# Designing a minibinder against a RelE/ParE family toxin

How can a small helical protein grip a surface that mixes acidic helices with strands bearing both greasy and charged side chains? It must cover hydrophobic patches while giving nearby polar groups suitable partners. Here that surface belongs to a type II toxin-antitoxin system RelE/ParE family toxin from Actinomycetes.

Target sequence: MSYAVRLLANAQRDLSDIEAYYDEKVPHETERCLDAIEAALDWIADHAHQPPVSRFGLRRVSTETFRYAVWYRLFEEERFVQVVAILHHRRGDDALAERVP

Starting binder, 83 residues: MSRVERRVRNLILRNPEKDAEAIIRLMRRILEAGAKDEEGRALAEESIENGEDFVRYAKEVDDPEVAKGVKEIEELIEKLKAM

In silico complex, binder last:
Amino acid sequence: MSYAVRLLANAQRDLSDIEAYYDEKVPHETERCLDAIEAALDWIADHAHQPPVSRFGLRRVSTETFRYAVWYRLFEEERFVQVVAILHHRRGDDALAERVP
Amino acid sequence: MSRVERRVRNLILRNPEKDAEAIIRLMRRILEAGAKDEEGRALAEESIENGEDFVRYAKEVDDPEVAKGVKEIEELIEKLKAM
């Protein structure tokens, strides 16, 4: 049973920043990186309940390659996932903290 | 349309009727609870954002059930903004 998965504006901006980074530095890998993130989103759509709540009431799924974390909030009864951030693992907690009230 | 925009649009349009139902249920719960604190206000603002994104892409779908969902989401957006 699947969840509706929606990206907040800041998470969409994270994707655009990732695209720009790879287009500048390693352009032949941009699609592979975006594919890895999309695969994580697809996994979340079917398994959002499995990762535990972690920091700031958010759950996390890491991409298999490229070392990104997809941070999301789960509304189980509505079967709704709200993606708050998509951040490289090198980014610290300060970046994530800016995404919550 | 950029690659990121296309991927976001495709995610939105994968199952728009189901997505609309989920968005509507969340918006209704937020309206019922009200925006009593900063967390509630943030949830309301985020639900409006989710709804506006959905409407932007889903209004182009030629399907009566999707159109009904779009219309209801538009009405809920206005109620959430007035809260």
């Amino acid at each position: 049973m699947s969840y509706a998965v929606r990206l907040l504006a800041n998470a969409q901006r994270d994707l655009s920043d990732i695209e720009a980074y790879y287009d500048e530095k390693v352009p032949h890998e941009t699609e592979r990186c975006l594919d890895a993130i999309e695969a994580a989103l697809d996994w979340i759509a079917d398994h959002a309940h499995q990762p535990p709540v972690s920091r700031f009431g958010l759950r996390r799924v890491s991409t298999e390659t490229f070392r990104y974390a997809v941070w999301y909030r789960l509304f189980e009864e509505e079967r709704f996932v709200q993606v708050v951030a998509i951040l490289h693992h090198r980014r610290g907690d300060d970046a994530l903290a800016e995404r919550v009230p | 349309m950029s690659r990121v925009e296309r991927r976001v649009r495709n995610l939105i349009l994968r199952n728009p009727e189901k997505d609309a139902e989920a968005i509507i249920r969340l918006m209704r719960r937020i309206l019922e609870a009200g925006a009593k604190d900063e967390e509630g206000r943030a949830l309301a603002e985020e639900s409006i954002e989710n709804g506006e994104d959905f409407v932007r892409y889903a209004k182009e779908v030629d399907d009566p059930e999707v159109a009904k969902g779009v219309k209801e989401i538009e009405e809920l957006i206005e109620k959430l903004k007035a809260m």

All structures and binding changes here come from computation, not from the lab. Each trial alters the binder and is compared with the incumbent, the best design so far.

## Trial 1: R7S

Q: R7, in the binder's first helix, forms salt bridges with target E31, D35 and E38 and rests against L34. Is the R7S variant predicted to bind worse?

A: No, about equally. Serine only grazes target L15, but binder R3 leaves target E19 and D23 for D35 and E38, which may compensate. The incumbent stays.

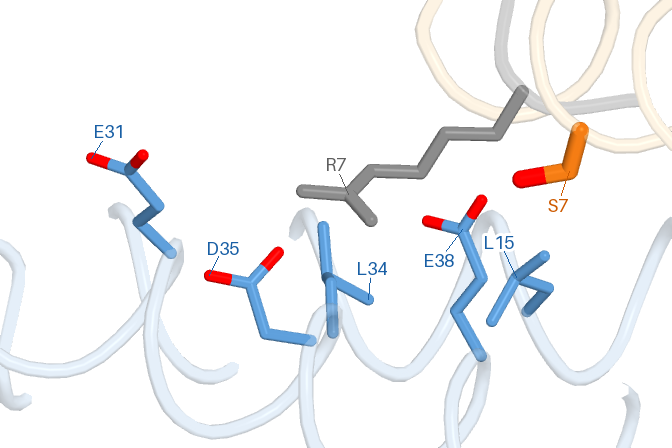
R7S is shown with the old side chain gray, the new one orange, and target L15, E31, L34, D35 and E38 blue. Here and below, any dashes link polar atoms that lie close in one sampled model; only those that persist from model to model count as bonds in the text.

## Trial 2: A42G

Q: A42, in the third helix, lies against target P101. Would A42G be worth keeping for predicted binding?

A: Not especially; it barely changes. Glycine hardly reaches P101, suggesting that this contact contributes little. Alanine remains.

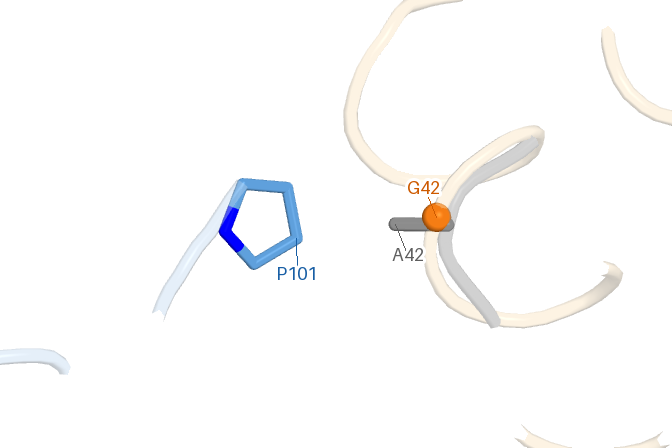
A42G is shown beside target P101.

## Trial 3: N50H

Q: N50, in the third helix, touches target F80. After N50H, does the modelled binder attach better?

A: Yes, it attaches better. Histidine keeps F80, adds target R6 and L8, and hydrogen-bonds to Q82. A flat, polar ring probably suits this mix of greasy and polar neighbours. N50H joins the incumbent.

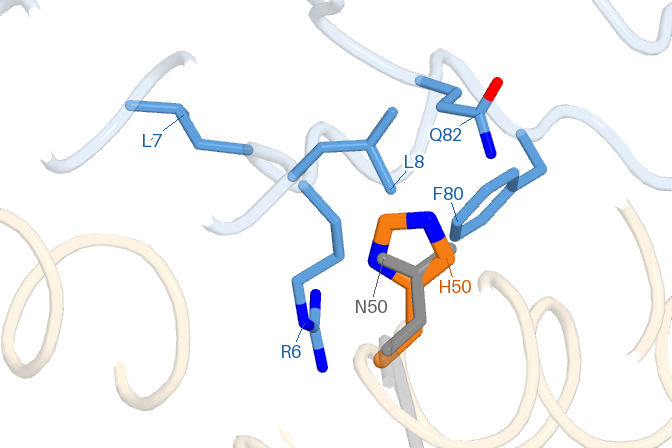
N50H is shown with target R6, L8, F80 and Q82.

## Trial 4: L26I+E39Y

Q: L26, in the second helix, contacts target F75 and F80, while E39, in the third, skims P101. Is L26I+E39Y expected to bind worse?

A: Yes, worse. Isoleucine keeps both rings and adds target E78, tyrosine makes only glancing contacts, and binder I23 loses F80. Altered branching may disturb the packing, but neither change is tested alone. Both are dropped.

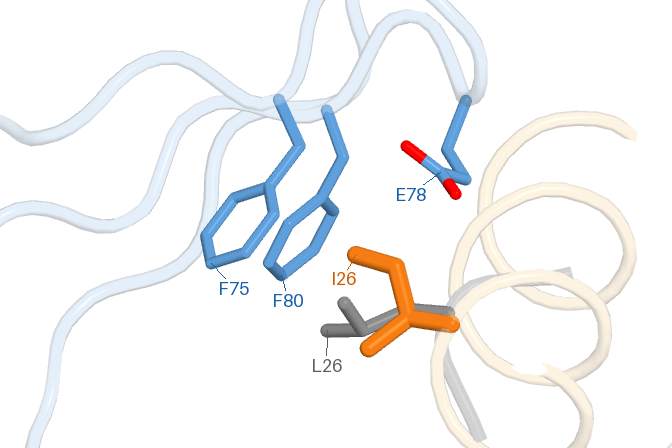
L26I is shown with target F75, E78 and F80.

## Trial 5: E46D

Q: E46, in the third helix, touches target L8, pairs with R73 and hydrogen-bonds to Q82. Would adopting E46D pay off in predicted binding?

A: Not especially. The shorter aspartate rests against L8 and Q82 without either polar bond, so those bonds seem dispensable. Glutamate stays.

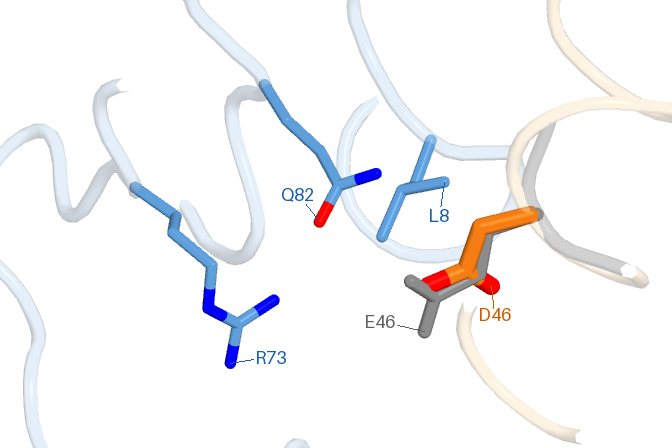
E46D is shown with target L8, R73 and Q82.

## Trial 6: D19Q+I23L

Q: In the second helix, D19 touches target A4 and forms a salt bridge with R6, while I23 meets F80. Does D19Q+I23L improve modelled attachment?

A: Yes, it does. Glutamine keeps contact with A4 and R6 and trades the salt bridge for a hydrogen bond to the target's V5 backbone. Leucine still meets F80, and binder H50 gains a backbone hydrogen bond with R6. A closer fit along the strand may explain the gain, though the credit is shared. Both changes enter the incumbent.

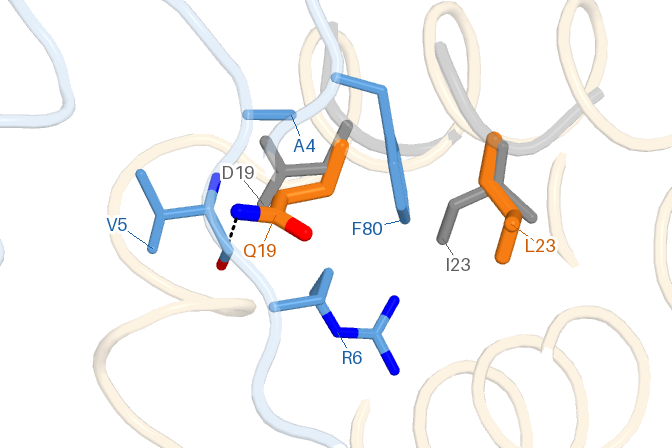
D19Q+I23L is shown with target A4, V5, R6 and F80.

## Trial 7: R29K+E46I

Q: R29, in the second helix, lies along target E78 in a salt bridge, and E46 engages target L8, R73 and Q82. Is R29K+E46I predicted to bind worse?

A: Yes, worse. Lysine keeps only the salt bridge, and isoleucine touches L8 and Q82 without polar bonds. Aspartate lost those bonds harmlessly, so a greasy group beside polar neighbours may be the trouble, though lysine could contribute. Neither is kept.

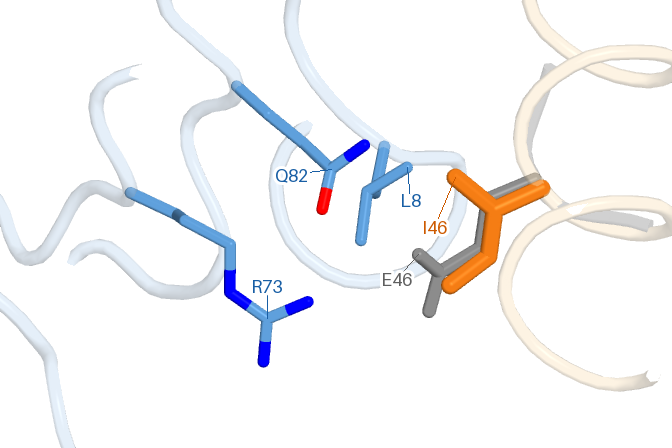
E46I is shown with target L8, R73 and Q82.

## Trial 8: R3H+K18N

Q: R3, in the first helix, pairs with target E19, D23 and E31 and touches T30. K18, in the second, leans on target Y3. Would R3H+K18N be worth adopting for predicted binding?

A: Not especially; it hardly moves. Histidine hydrogen-bonds to E31, while asparagine meets target M1 and bonds to the S2 backbone. R3's salt bridges appear replaceable. The incumbent stands.

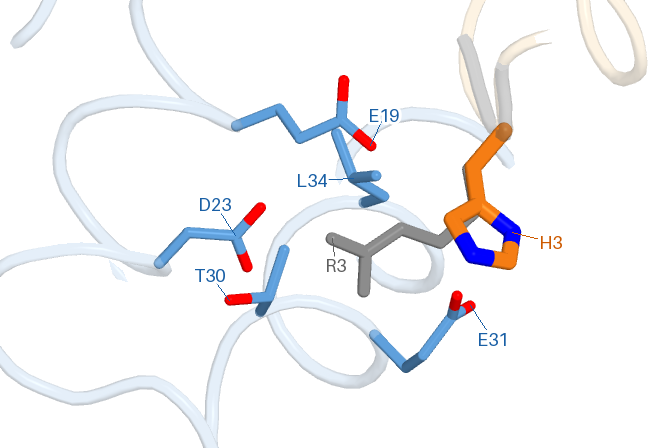
R3H is shown with target E19, D23, T30, E31 and L34.

## Trial 9: R3K+L11M

Q: In the first helix, R3 pairs with target E19, D23 and E31, while L11 brushes target V5, L7 and L41. Does the modelled binder hold better after R3K+L11M?

A: No, about as before. Lysine retains the E19 bridge, and methionine settles against V5, L7 and L41. Gains and losses may cancel. Neither is carried forward.

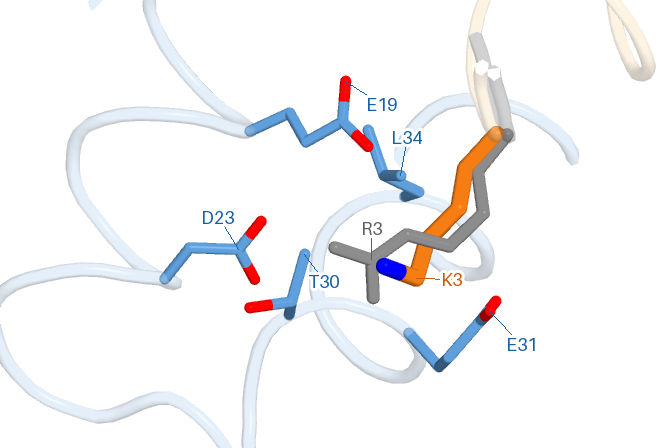
R3K is shown with target E19, D23, T30, E31 and L34.

## Trial 10: S2T+F54V

Q: S2, in the binder's opening loop, has no steady target contact, and F54, in the third helix, grazes target R6. Is S2T+F54V expected to bind worse?

A: Yes, far worse. Neither new residue holds a target contact. Binder I12 and Q19 lose their packing against R6, which now pairs with binder D53, and L23 loses target F80. The large ring may brace the interface from behind, although S2T is not ruled out. Both are discarded.

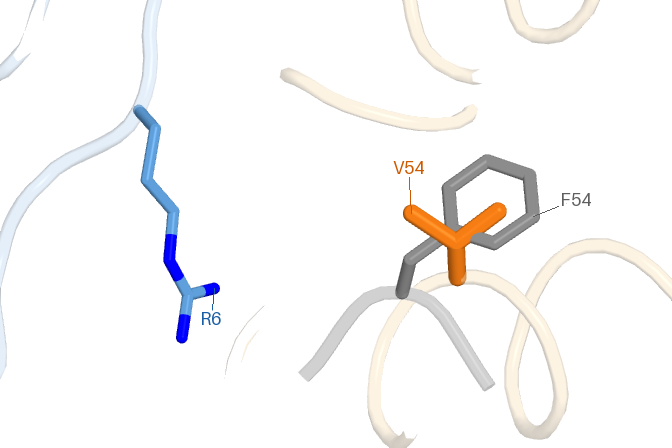
F54V is shown near target R6.

## Trial 11: A22M+R25A

Q: In the second helix, A22 touches target F80 and R25 touches E78. Would A22M+R25A be worth keeping for predicted binding?

A: Not especially. Methionine reaches target M1, Y3, A4 and R79 instead, and alanine still meets E78. Binder Q19 loses V5 and R6, perhaps offsetting the added contacts. The incumbent holds.

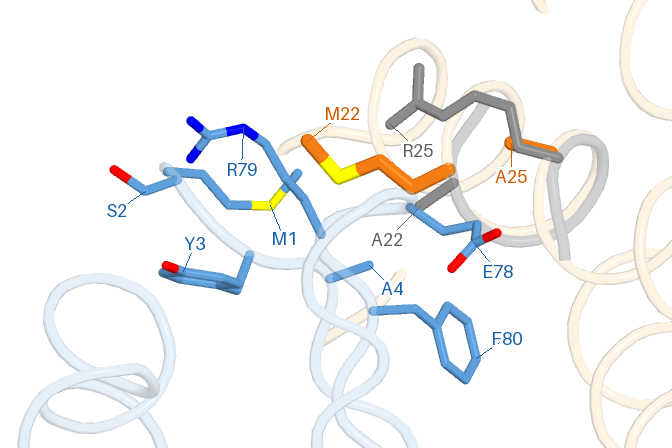
A22M+R25A is shown with target M1, Y3, A4, E78, R79 and F80.

## Trial 12: K18H

Q: K18 rests against target Y3. Does K18H improve modelled attachment?

A: No, it is much as before. Histidine keeps Y3 and hydrogen-bonds to the target's A4 backbone, but binder Q19 loses its bond to V5, plausibly an even exchange. Lysine stays.

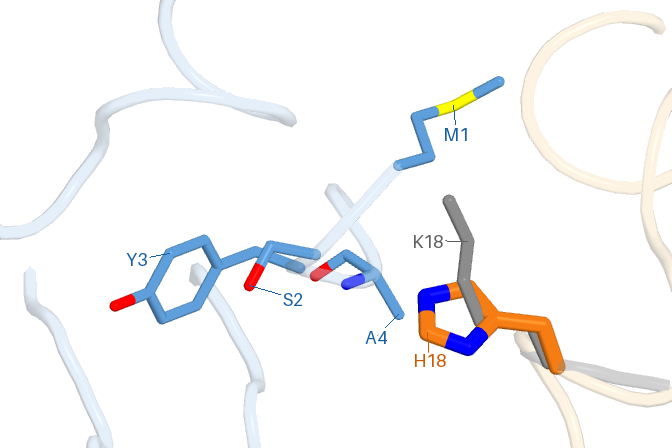
K18H is shown with target M1, S2, Y3 and A4.

## Trial 13: E46H

Q: E46 contacts target L8, R73 and Q82. Is the E46H variant predicted to bind worse?

A: No, about equally. Histidine keeps only L8, and binder E49 loses its packing against target L8 and A9. Position 46 seems to accept different polar side chains. The incumbent is unchanged.

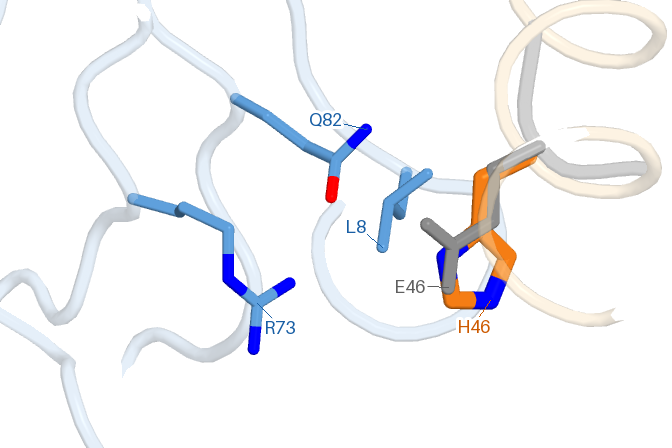
E46H is shown with target L8, R73 and Q82.

## Trial 14: R14K

Q: R14, in the first helix, forms a salt bridge with target D42. Would R14K benefit predicted binding?

A: Not especially; it barely shifts. Lysine makes the same bridge, so either positive group apparently serves. Arginine remains.

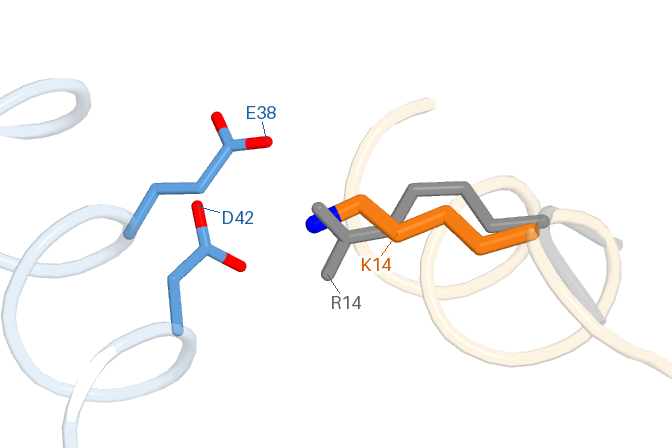
R14K is shown with target E38 and D42.

## Trial 15: R25N+R29Q

Q: R25 and R29 both lie against target E78, with R29 forming a salt bridge. After R25N+R29Q, does the modelled binder attach better?

A: No, about as before. Asparagine keeps the contact, while glutamine scarcely reaches E78. The lost bridge may be worth little because water competes for such charges. Neither change is kept.

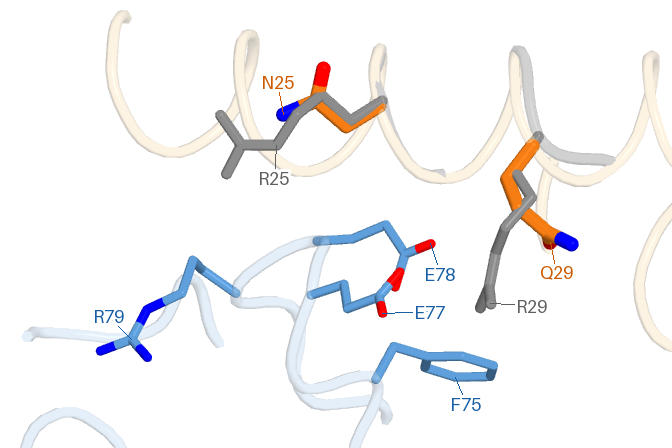
R25N+R29Q is shown with target F75, E77, E78 and R79.

## Trial 16: Q19R

Q: Q19 touches target A4 and R6 and bonds to the V5 backbone. Is Q19R expected to bind worse?

A: Yes, far worse. Arginine keeps A4 and V5 but loses R6, as does binder I12. Binder A22 and L23 both lose target F80. A long, positive side chain probably repels or crowds R6, which pairs with binder D53 instead. Glutamine stays.

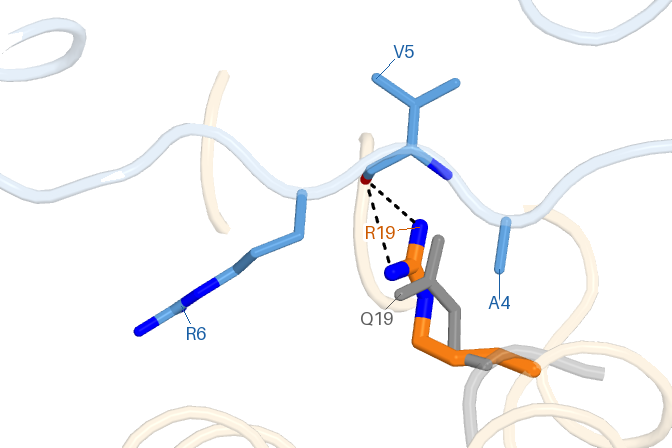
Q19R is shown with target A4, V5 and R6.

## Trial 17: R25Y+L26R

Q: R25 touches target E78, and L26 nestles against F75, E78 and F80. Would R25Y+L26R be worth adopting for predicted binding?

A: No, it declines sharply. Tyrosine keeps E78, but arginine loses F75. Binder A22 slips off target F80, and I12 and Q19 lose their packing against R6. Charge in this aromatic patch is the likelier cause, since position 25 tolerated other substitutions, but the changes are not separated. Both are dropped.

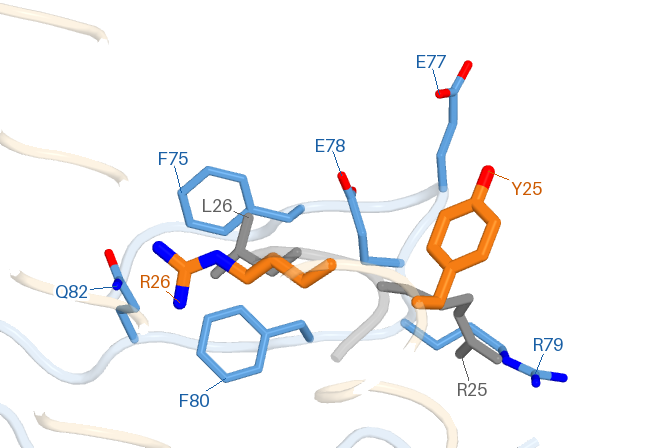
R25Y+L26R is shown with target F75, E78, F80 and Q82.

## Trial 18: E49A

Q: E49, in the third helix, lies against target L8 and A9 and hydrogen-bonds to the A9 backbone. Does E49A leave the modelled binder better attached?

A: No, it attaches far less well. Alanine loses those contacts and merely grazes target R6. That arginine pairs with binder E46 and D53 and stops packing against I12 and Q19, while L23 loses target F80. The backbone bond probably anchors the helix, as histidine at 46 cost E49 its packing without harm. Glutamate stays.

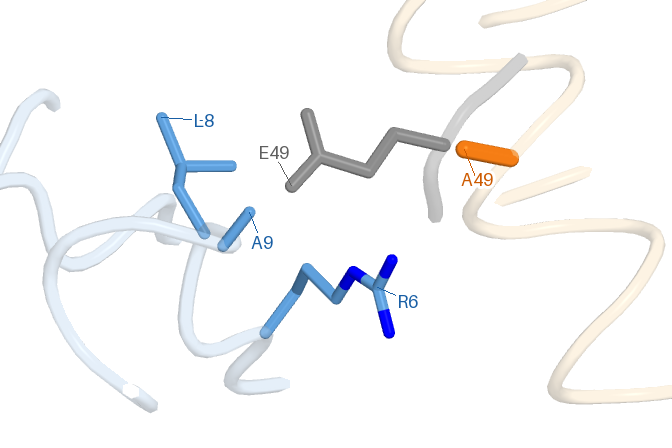
E49A is shown with target R6, L8 and A9.

## The final design

The best design carries D19Q+I23L+N50H. It is predicted to bind far better than the start, with a confidently modelled interface.

Final sequence: MSRVERRVRNLILRNPEKQAEALIRLMRRILEAGAKDEEGRALAEESIEHGEDFVRYAKEVDDPEVAKGVKEIEELIEKLKAM

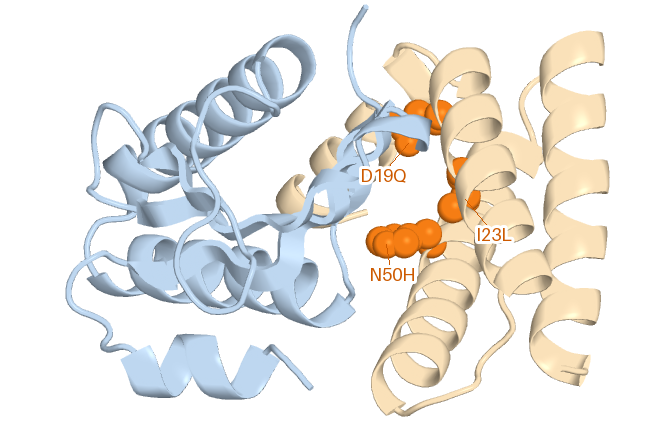
The final complex shows the target in pale blue and the binder in pale orange, with side chains that differ from the start as orange spheres.

## What this target wants

The predictions favor a close fit over the target's strands, around R6, L8, F75 and F80. On the binder, that means histidine at 50, neutral glutamine at 19 together with leucine at 23, leucine at 26, and glutamate at 49 reaching the target's A9 backbone. Phenylalanine at 54 appears to provide support. Binder I12 is never varied, but it loses target R6 in every large predicted decline.

The models are more forgiving at binder positions 3, 7, 14, 18, 25, 29 and 46, where salt bridges or other contacts can often be traded without much effect. They argue against arginine at 19 and alanine at 49 and, less certainly because the changes came in pairs, against arginine or isoleucine at 26, isoleucine at 46 and a smaller side chain at 54.